The binder covers one face of a PDZ domain-containing protein from a ray-finned fish (Actinopterygii): a short helix and the loops on either side of it, where charged side chains mix with hydrophobic ones. All structures and binding effects here are computed, not measured, and may be mistaken.

Target sequence: SVAEDWIIARLQGGAPWGFTLQGGLEHGESLIISKVEEGGKADSLEQPLRVGDEIVIINDIELTGYRQEAIALIKGSYKTLQLTVRRYALAPFSKHEGLQAHSNINHKK

The starting design, a helical minibinder of 67 residues: DEIEEILKPFASEEIIKKVDFDEIEKIVRKLEEAYKKGEKALLELLEAAEDNEAFTLAYLAFRKLLQ

Backbone model:
Amino acid sequence: SVAEDWIIARLQGGAPWGFTLQGGLEHGESLIISKVEEGGKADSLEQPLRVGDEIVIINDIELTGYRQEAIALIKGSYKTLQLTVRRYALAPFSKHEGLQAHSNINHKK
Amino acid sequence: DEIEEILKPFASEEIIKKVDFDEIEKIVRKLEEAYKKGEKALLELLEAAEDNEAFTLAYLAFRKLLQ
């Protein structure tokens, strides 16, 4: 079986956080990080977030899996944002290299 | 107020001063009622919500109250 890691990302200083998410249970998909901005807050952590990480907990709140819930919780995080993500020890074969996400939660302002 | 205390670690002082806590509480109660009806009712509220501070803060408070 594939071992999985649980990684906690503690982001400081308010948006932009430097990542994009995709998917969600609305359409039967996992909620994953689809982009990590080079040099952004998510990339600059001691243990950086990576594309393909599945978001499971936001601010100590276990997610239902719906993207709209995650969007609300991220937008409500004005000072700090804590994510717990699931990452497999072997790199996944990508959630398909042509992932197409509407990444309107790039944290502007 | 319990909702205000829940929100302080997540919202800036400026946001706390400017939001309408009566509106936030009303939204929290709507979320609680939808939760009792089931996850589909809750999702409908999430999808119908406009992108505003009152709703996002209310959702955070609602989820913290459930825990």
């Amino acid at each position: 079986s594939v071992a999985e890691d649980w990684i906690i990302a503690r982001l400081q200083g308010g948006a932009p956080w430097g990542f994009t998410l995709q998917g969600g249970l609305e359409h039967g998909e996992s909620l994953i990080i689809s982009k990590v901005e080079e040099g952004g807050k998510a990339d600059s952590l001691e243990q950086p977030l990576r594309v393909g990480d599945e978001i499971v907990i936001i601010n100590d709140i276990e997610l239902t899996g719906y993207r709209q819930e995650a969007i609300a919780l991220i937008k409500g995080s004005y000072k700090t944002l804590q994510l717990t993500v699931r990452r497999y020890a072997l790199a996944p074969f990508s959630k398909h290299e042509g992932l197409q996400a509407h990444s309107n939660i790039n944290h502007k302002k | 107020d319990e909702i205000e205390e829940i929100l302080k670690p997540f919202a800036s002082e400026e946001i706390i001063k400017k939001v309408d806590f009566d509106e936030i509480e009303k939204i929290v109660r709507k979320l609680e009622e939808a939760y009792k009806k089931g996850e589909k009712a809750l999702l409908e509220l999430l999808e119908a919500a406009e992108d505003n501070e009152a709703f996002t803060l209310a959702y955070l408070a609602f989820r913290k109250l459930l825990q």

Each mutant is built on the working design, the best so far, and compared with it for predicted binding.

Phe10→Tyr alters a residue in the binder's first helix that rests against target Asn59 and forms a backbone hydrogen bond with target Tyr78. The mutant scores above the start and becomes the working design. Tyr10 keeps both contacts and extends the backbone bonding to target Lys79. The more polar ring may suit its place beside an asparagine and help align the two backbones.

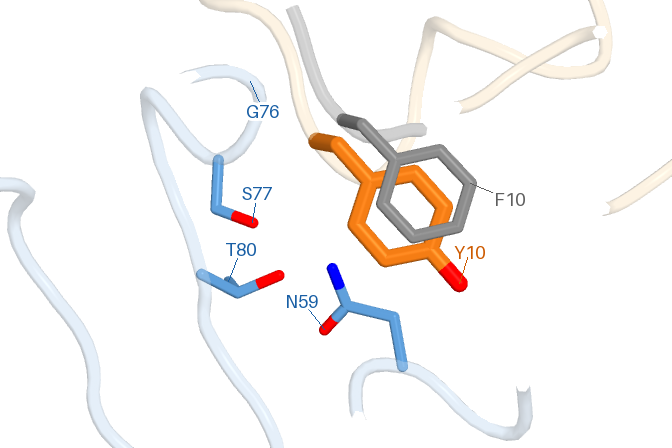
Phe10→Tyr near target Asn59, Gly76 and Ser77, with the old side chain gray, the new one orange and target residues blue. Throughout, dashed lines are the polar contacts of just the one model drawn; the discussion ignores those that don't recur across predictions.

Asp51→Glu and Leu60→Asn come together. Loop residue Asp51 forms a salt bridge with target Lys75, while Leu60, in the fifth helix, lies against target Leu73. This pair scores far below the working design. Glu51 keeps the bridge, and Asn60 stays by Leu73 while hydrogen bonding to the backbone of target Ala72. A polar amide in a hydrophobic spot is the likelier cost, though the changes are not tested apart.

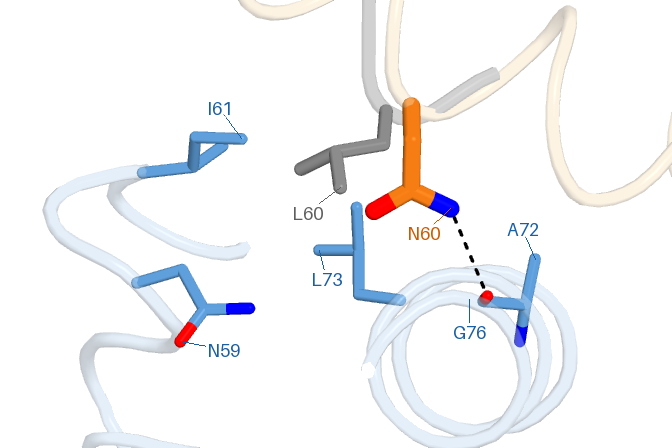
Leu60→Asn beside target Ile61, Ala72 and Leu73.

Glu50→Lys and Arg63→Glu reverse two charges. Glu50, in a loop, has no lasting target contact; Arg63, in the fifth helix, leans on the target's Ile61, bonds to its Glu62 backbone and pairs with its Glu69. The result falls far below the working design, and no reliable binding position emerges. Glu63 would face an acid with another acid, a plausible cause, although Lys50 may contribute.

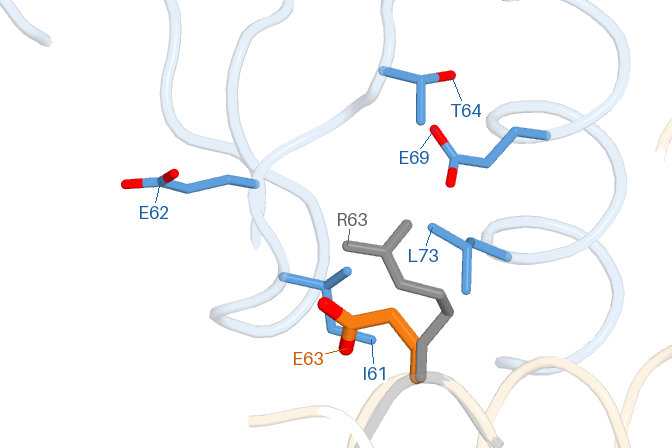
Arg63→Glu, overlaid on the earlier pose, with target Ile61, Glu62 and Glu69.

Lys64→Gln replaces a fifth-helix side chain that lies along target Ile61 and hydrogen bonds to the backbone of target Asn59. On its own, it scores far below the working design. Gln64 still meets Ile61, but the hydrogen bond goes, as does the contact between binder Leu60 and target Leu73. Lysine's reach and charged tip seem to help seat this helix.

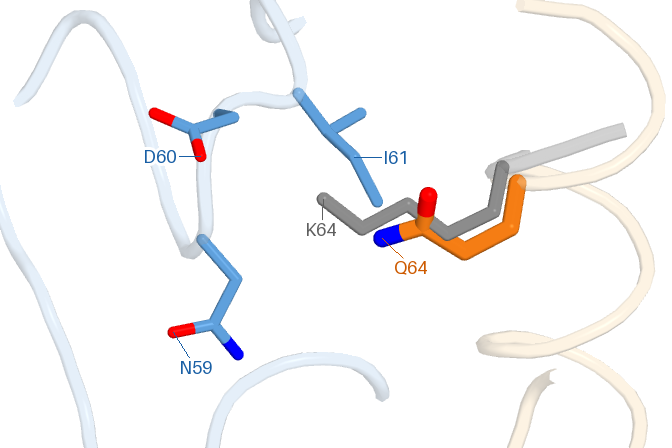
Lys64→Gln next to target Asn59, Asp60 and Ile61.

Leu46→Phe is paired with Gln67→Val. Leu46, in the fourth helix, touches target Gln68 and Glu69, and Gln67, at the binder's C-terminus, touches target Ile61. The mutant lands far below the working design. Phe46 also reaches target Ala72 and binder Glu53 gains a hydrogen bond to target Tyr78, but Val67 lets go of the target. The added contacts may fail to repay that loss, or the ring may be too bulky.

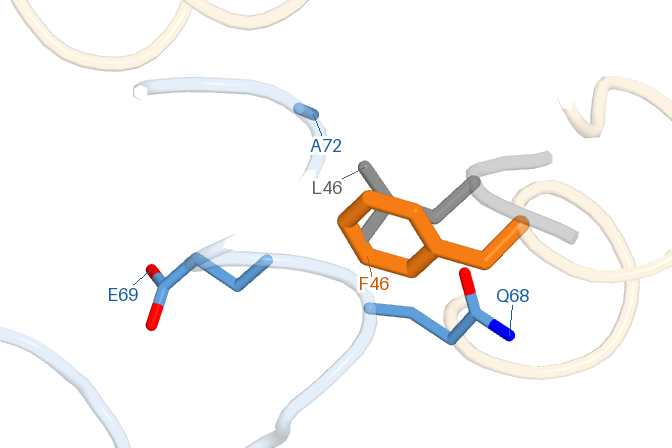
Leu46→Phe against target Gln68, Glu69 and Ala72.

Leu46→Glu and Glu47→Ala change the same leucine and its neighbor, which only grazes target Gln68. Together they score about level with the working design, which stays unchanged. Glu46 just brushes Gln68, and Ala47 makes no stable contact. Leucine's packing here appears dispensable, unless removing the acid at 47 offsets its loss.

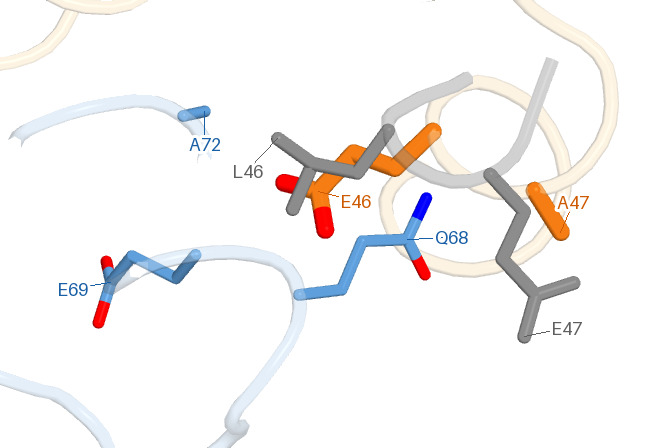
Leu46→Glu and Glu47→Ala near target Gln68, Glu69 and Ala72.

Leu43→Ile and Thr56→Asn affect the fourth helix, where Leu43 meets target Tyr66, and the fifth, where Thr56 meets target Lys75. The mutant scores above the working design, and both changes are carried forward. Ile43 stays on Tyr66, while Asn56 touches target Ala72 as well as Lys75. A closer fit to the target's helix could explain the gain, but either change might be responsible.

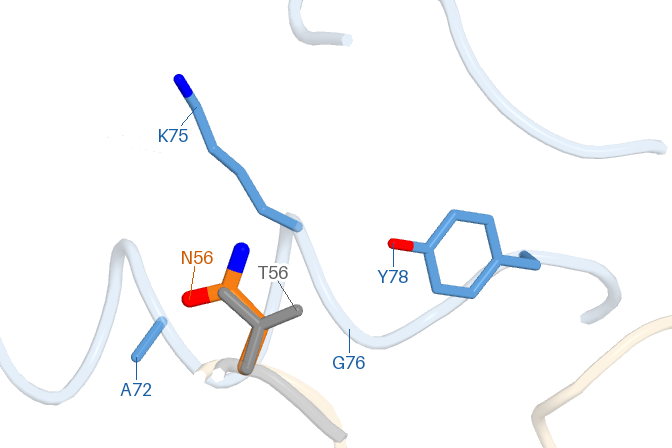
Thr56→Asn with target Ala72, Lys75 and Tyr78.

Ser12→Pro changes a loop residue that lightly touches target Tyr78 and Lys79. It scores below the working design. Pro12 sits more fully against both, so contacts alone do not explain the drop. Proline may constrain the loop just beyond binder Tyr10 and its backbone bonds.

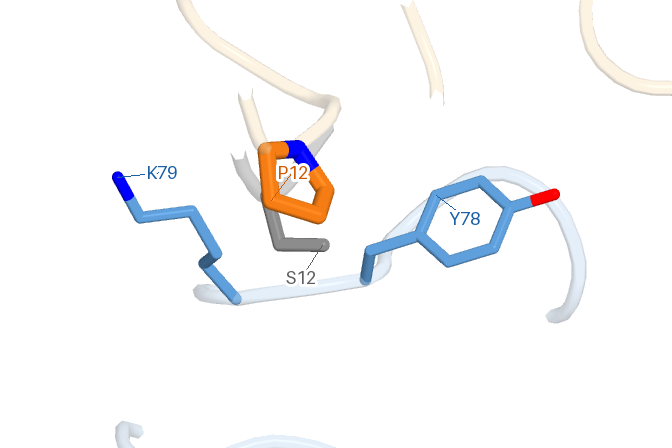
Ser12→Pro beside target Tyr78 and Lys79.

Lys8→Glu accompanies Glu39→Ile. In the first helix, Lys8 makes a backbone hydrogen bond to target Lys79; in the fourth, Glu39 lies on target Tyr66. Scoring above the working design, this mutant takes its place. Glu8 keeps the bond and adds a salt bridge to Lys79, and Ile39 covers target Thr64 as well as Tyr66, though binder Asn56 slips off target Ala72. Opposite charges and a hydrophobic partner for the tyrosine both make chemical sense, and their shares cannot be separated.

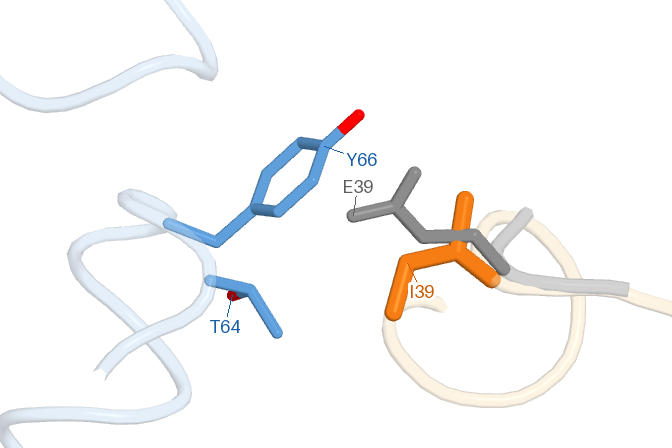
Glu39→Ile against target Thr64 and Tyr66.

Val28→Ile and Tyr35→Lys fall in the third helix, where neither old residue holds a target contact. The mutant scores about even with the working design and is not kept. The new residues also stay clear of the target. Binder Ile43 picks up target Gln68 and binder Leu46 picks up target Ala72, without evident benefit.

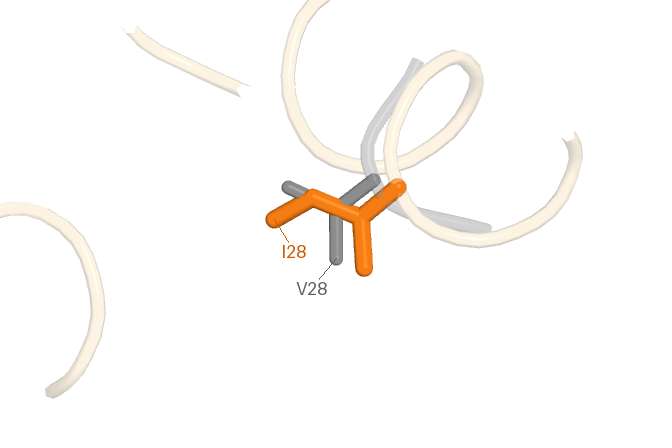
Val28→Ile, with no target residue near enough to draw.

Phe55→Val shrinks a fifth-helix residue with no regular target contact. The mutant roughly ties with the working design and is set aside. Val55 makes no contact either, and gains at target Ala72 come with losses at target Glu69, Tyr78 and Thr80, perhaps canceling out.

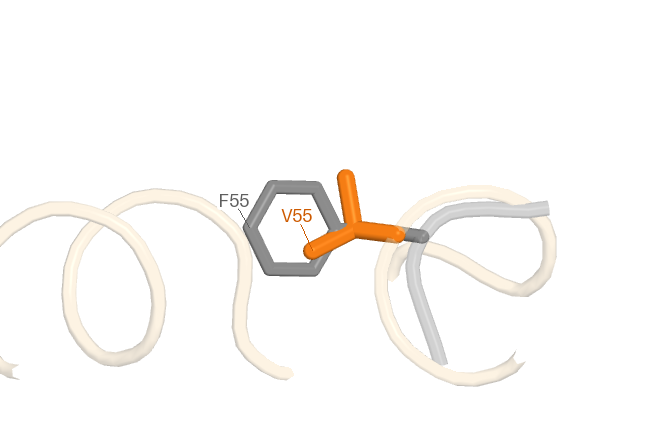
Phe55→Val, with no target residue in drawing range.

Asn56→Met and Leu57→Arg change fifth-helix neighbors, the first touching target Lys75 and the second target Gly76 and Tyr78. This mutant scores far below the working design. Its placement on the target is too uncertain to read contacts from. Both side chains are longer and may crowd the site, and arginine would bring positive charge near Lys75.

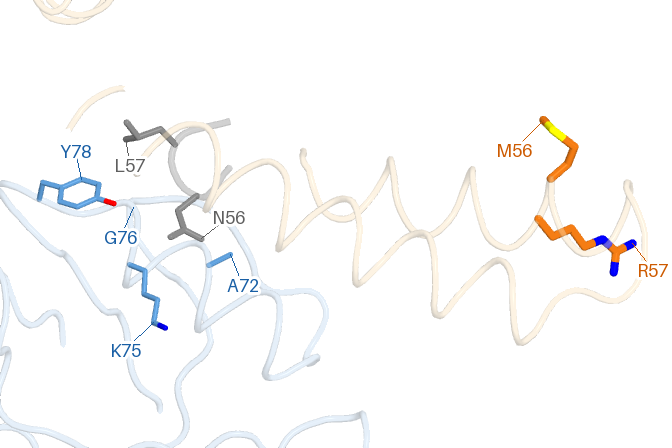
Asn56→Met and Leu57→Arg, overlaid on the earlier pose, with target Lys75, Gly76 and Tyr78.

Glu53→Lys and Leu60→Ile, also in the fifth helix, replace residues resting on target Tyr78 and Leu73, respectively. The two score on a par with the working design and are not adopted. Lys53 stays on Tyr78, Ile60 keeps Leu73 and adds target Gly76, and contacts appear elsewhere with target Gln68 and Ala72. Position 53 seems to accept either charge, while isoleucine preserves the hydrophobic character of 60.

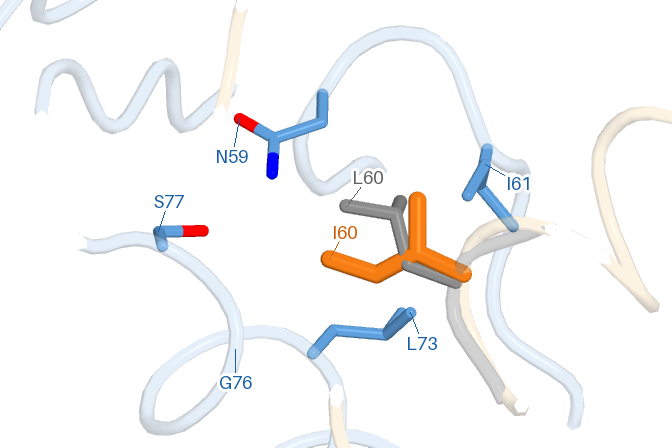
Leu60→Ile near target Ile61, Leu73 and Gly76.

Tyr59→Arg removes a fifth-helix ring that spans the target's Glu69, Ala72 and Leu73 and hydrogen bonds to Glu69. The mutant scores far below the working design. No dependable arrangement of the complex is found. Arginine could in principle pair with the glutamate, but it probably cannot replace the ring's broad hydrophobic contact.

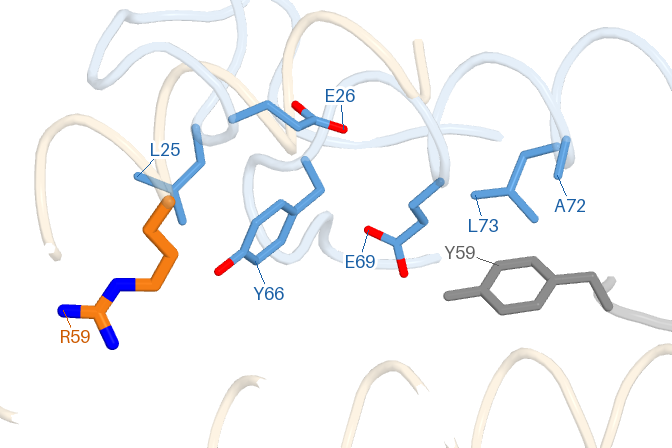
Tyr59→Arg, overlaid on the earlier pose, with target Glu69, Ala72 and Leu73.

Leu45→Ile, at a fourth-helix position that does not engage the target, is combined with Leu60→Ile, at the contact with target Leu73. Again the mutant scores about level, leaving the working design as it is. Ile45 remains out of contact, and Ile60 touches target Leu73 and Gly76, further evidence that either isomer serves at 60.

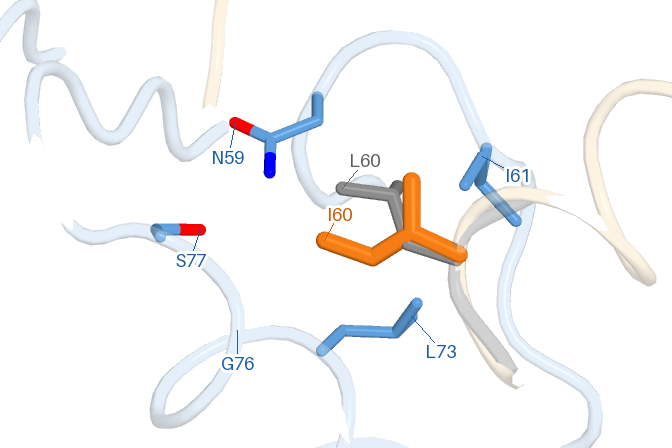
Leu60→Ile among target Asn59, Leu73 and Gly76.

Asn56→Gln and Leu57→Tyr revisit the residues facing target Lys75, Gly76 and Tyr78. The pair comes in far below the working design. Gln56 keeps Lys75, but Tyr57 only skims Gly76 and Tyr78. Binder Glu50 gains contacts along the target's helix, while binder Glu8 and Pro9 lose their backbone bonds to target Lys79 and Thr80, and binder Leu46 leaves target Glu69. The larger side chains may be levering the binder out of position.

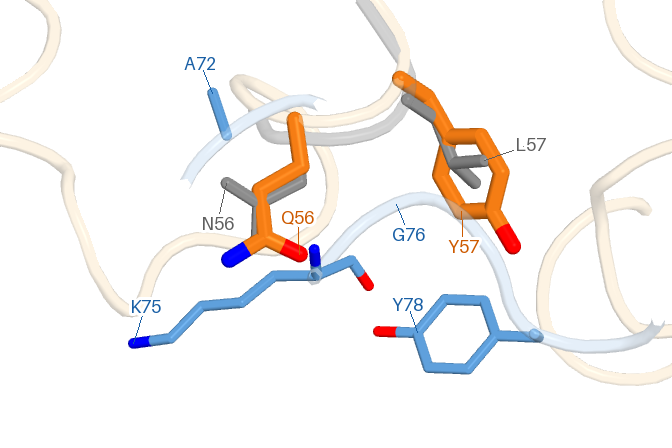
Asn56→Gln and Leu57→Tyr beside target Lys75, Gly76 and Tyr78.

Leu46→Val comes with Gln67→Phe. Leu46 touches target Gln68 and Glu69, while Gln67 lies on target Ile61 and now also bonds to the backbone of target Asp60. The mutant scores far below the working design, with no trustworthy bound structure. Since position 46 tolerated glutamate, suspicion falls on losing Gln67, though that change is never tested alone.

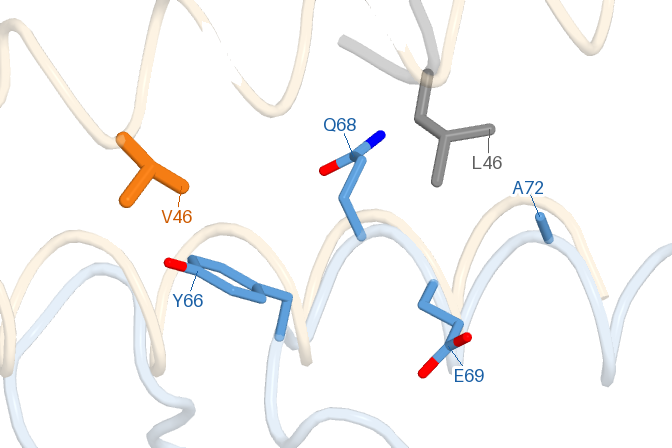
Leu46→Val, overlaid on the earlier pose, with target Gln68, Glu69 and Ala72.

Lys64→Ser shortens the side chain that touches target Ile61 and bonds to the Asn59 backbone. It scores far below the working design, and the model settles on no convincing complex. Serine is probably too short for either contact, and like glutamine it lacks lysine's charge.

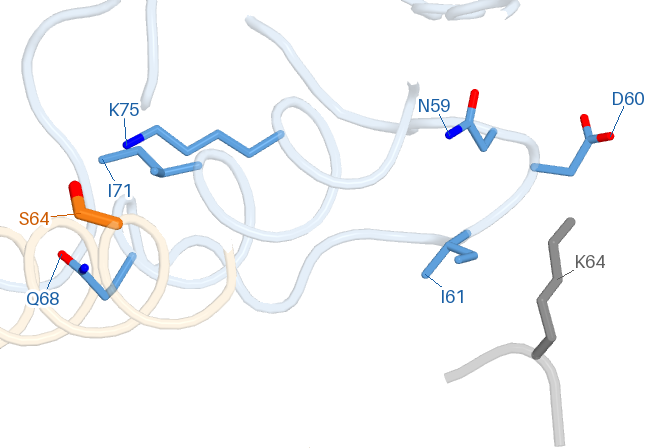
Lys64→Ser, overlaid on the earlier pose, with target Asn59, Asp60 and Ile61.

The best design overall carries Lys8→Glu, Phe10→Tyr, Glu39→Ile, Leu43→Ile and Thr56→Asn. It scores far above the start in predicted binding, and its interface is modeled with confidence.

Its sequence: DEIEEILEPYASEEIIKKVDFDEIEKIVRKLEEAYKKGIKALIELLEAAEDNEAFNLAYLAFRKLLQ

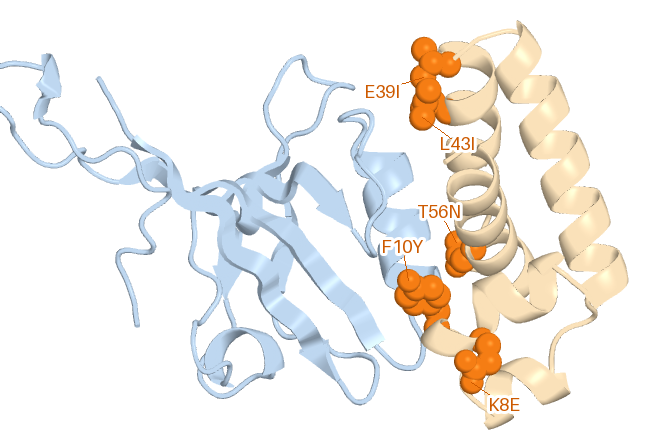
The final complex, with the target pale blue, the binder pale orange and side chains that differ from the start as orange spheres.

The predictions favor a binder anchored by its fifth helix. The clearest preferences, from single changes, are for Tyr59 across the target's Glu69, Ala72 and Leu73, and Lys64 reaching the target's Asn59 backbone. Paired changes suggest keeping Arg63 opposite target Glu69, leucine or isoleucine at 60 against target Leu73, and polar Gln67 by target Asp60 and Ile61. At the edges, the predictions favor Tyr10 along the target's Tyr78 and Lys79 and, with credit shared, an acid at 8 for target Lys79 and isoleucines at 39 and 43 over target Tyr66. They disfavor proline at 12 and enlarging Asn56 and Leu57 together, and they argue against an acid at 63 or a polar side chain at 60. Extra contacts alone are no promise of better predicted binding.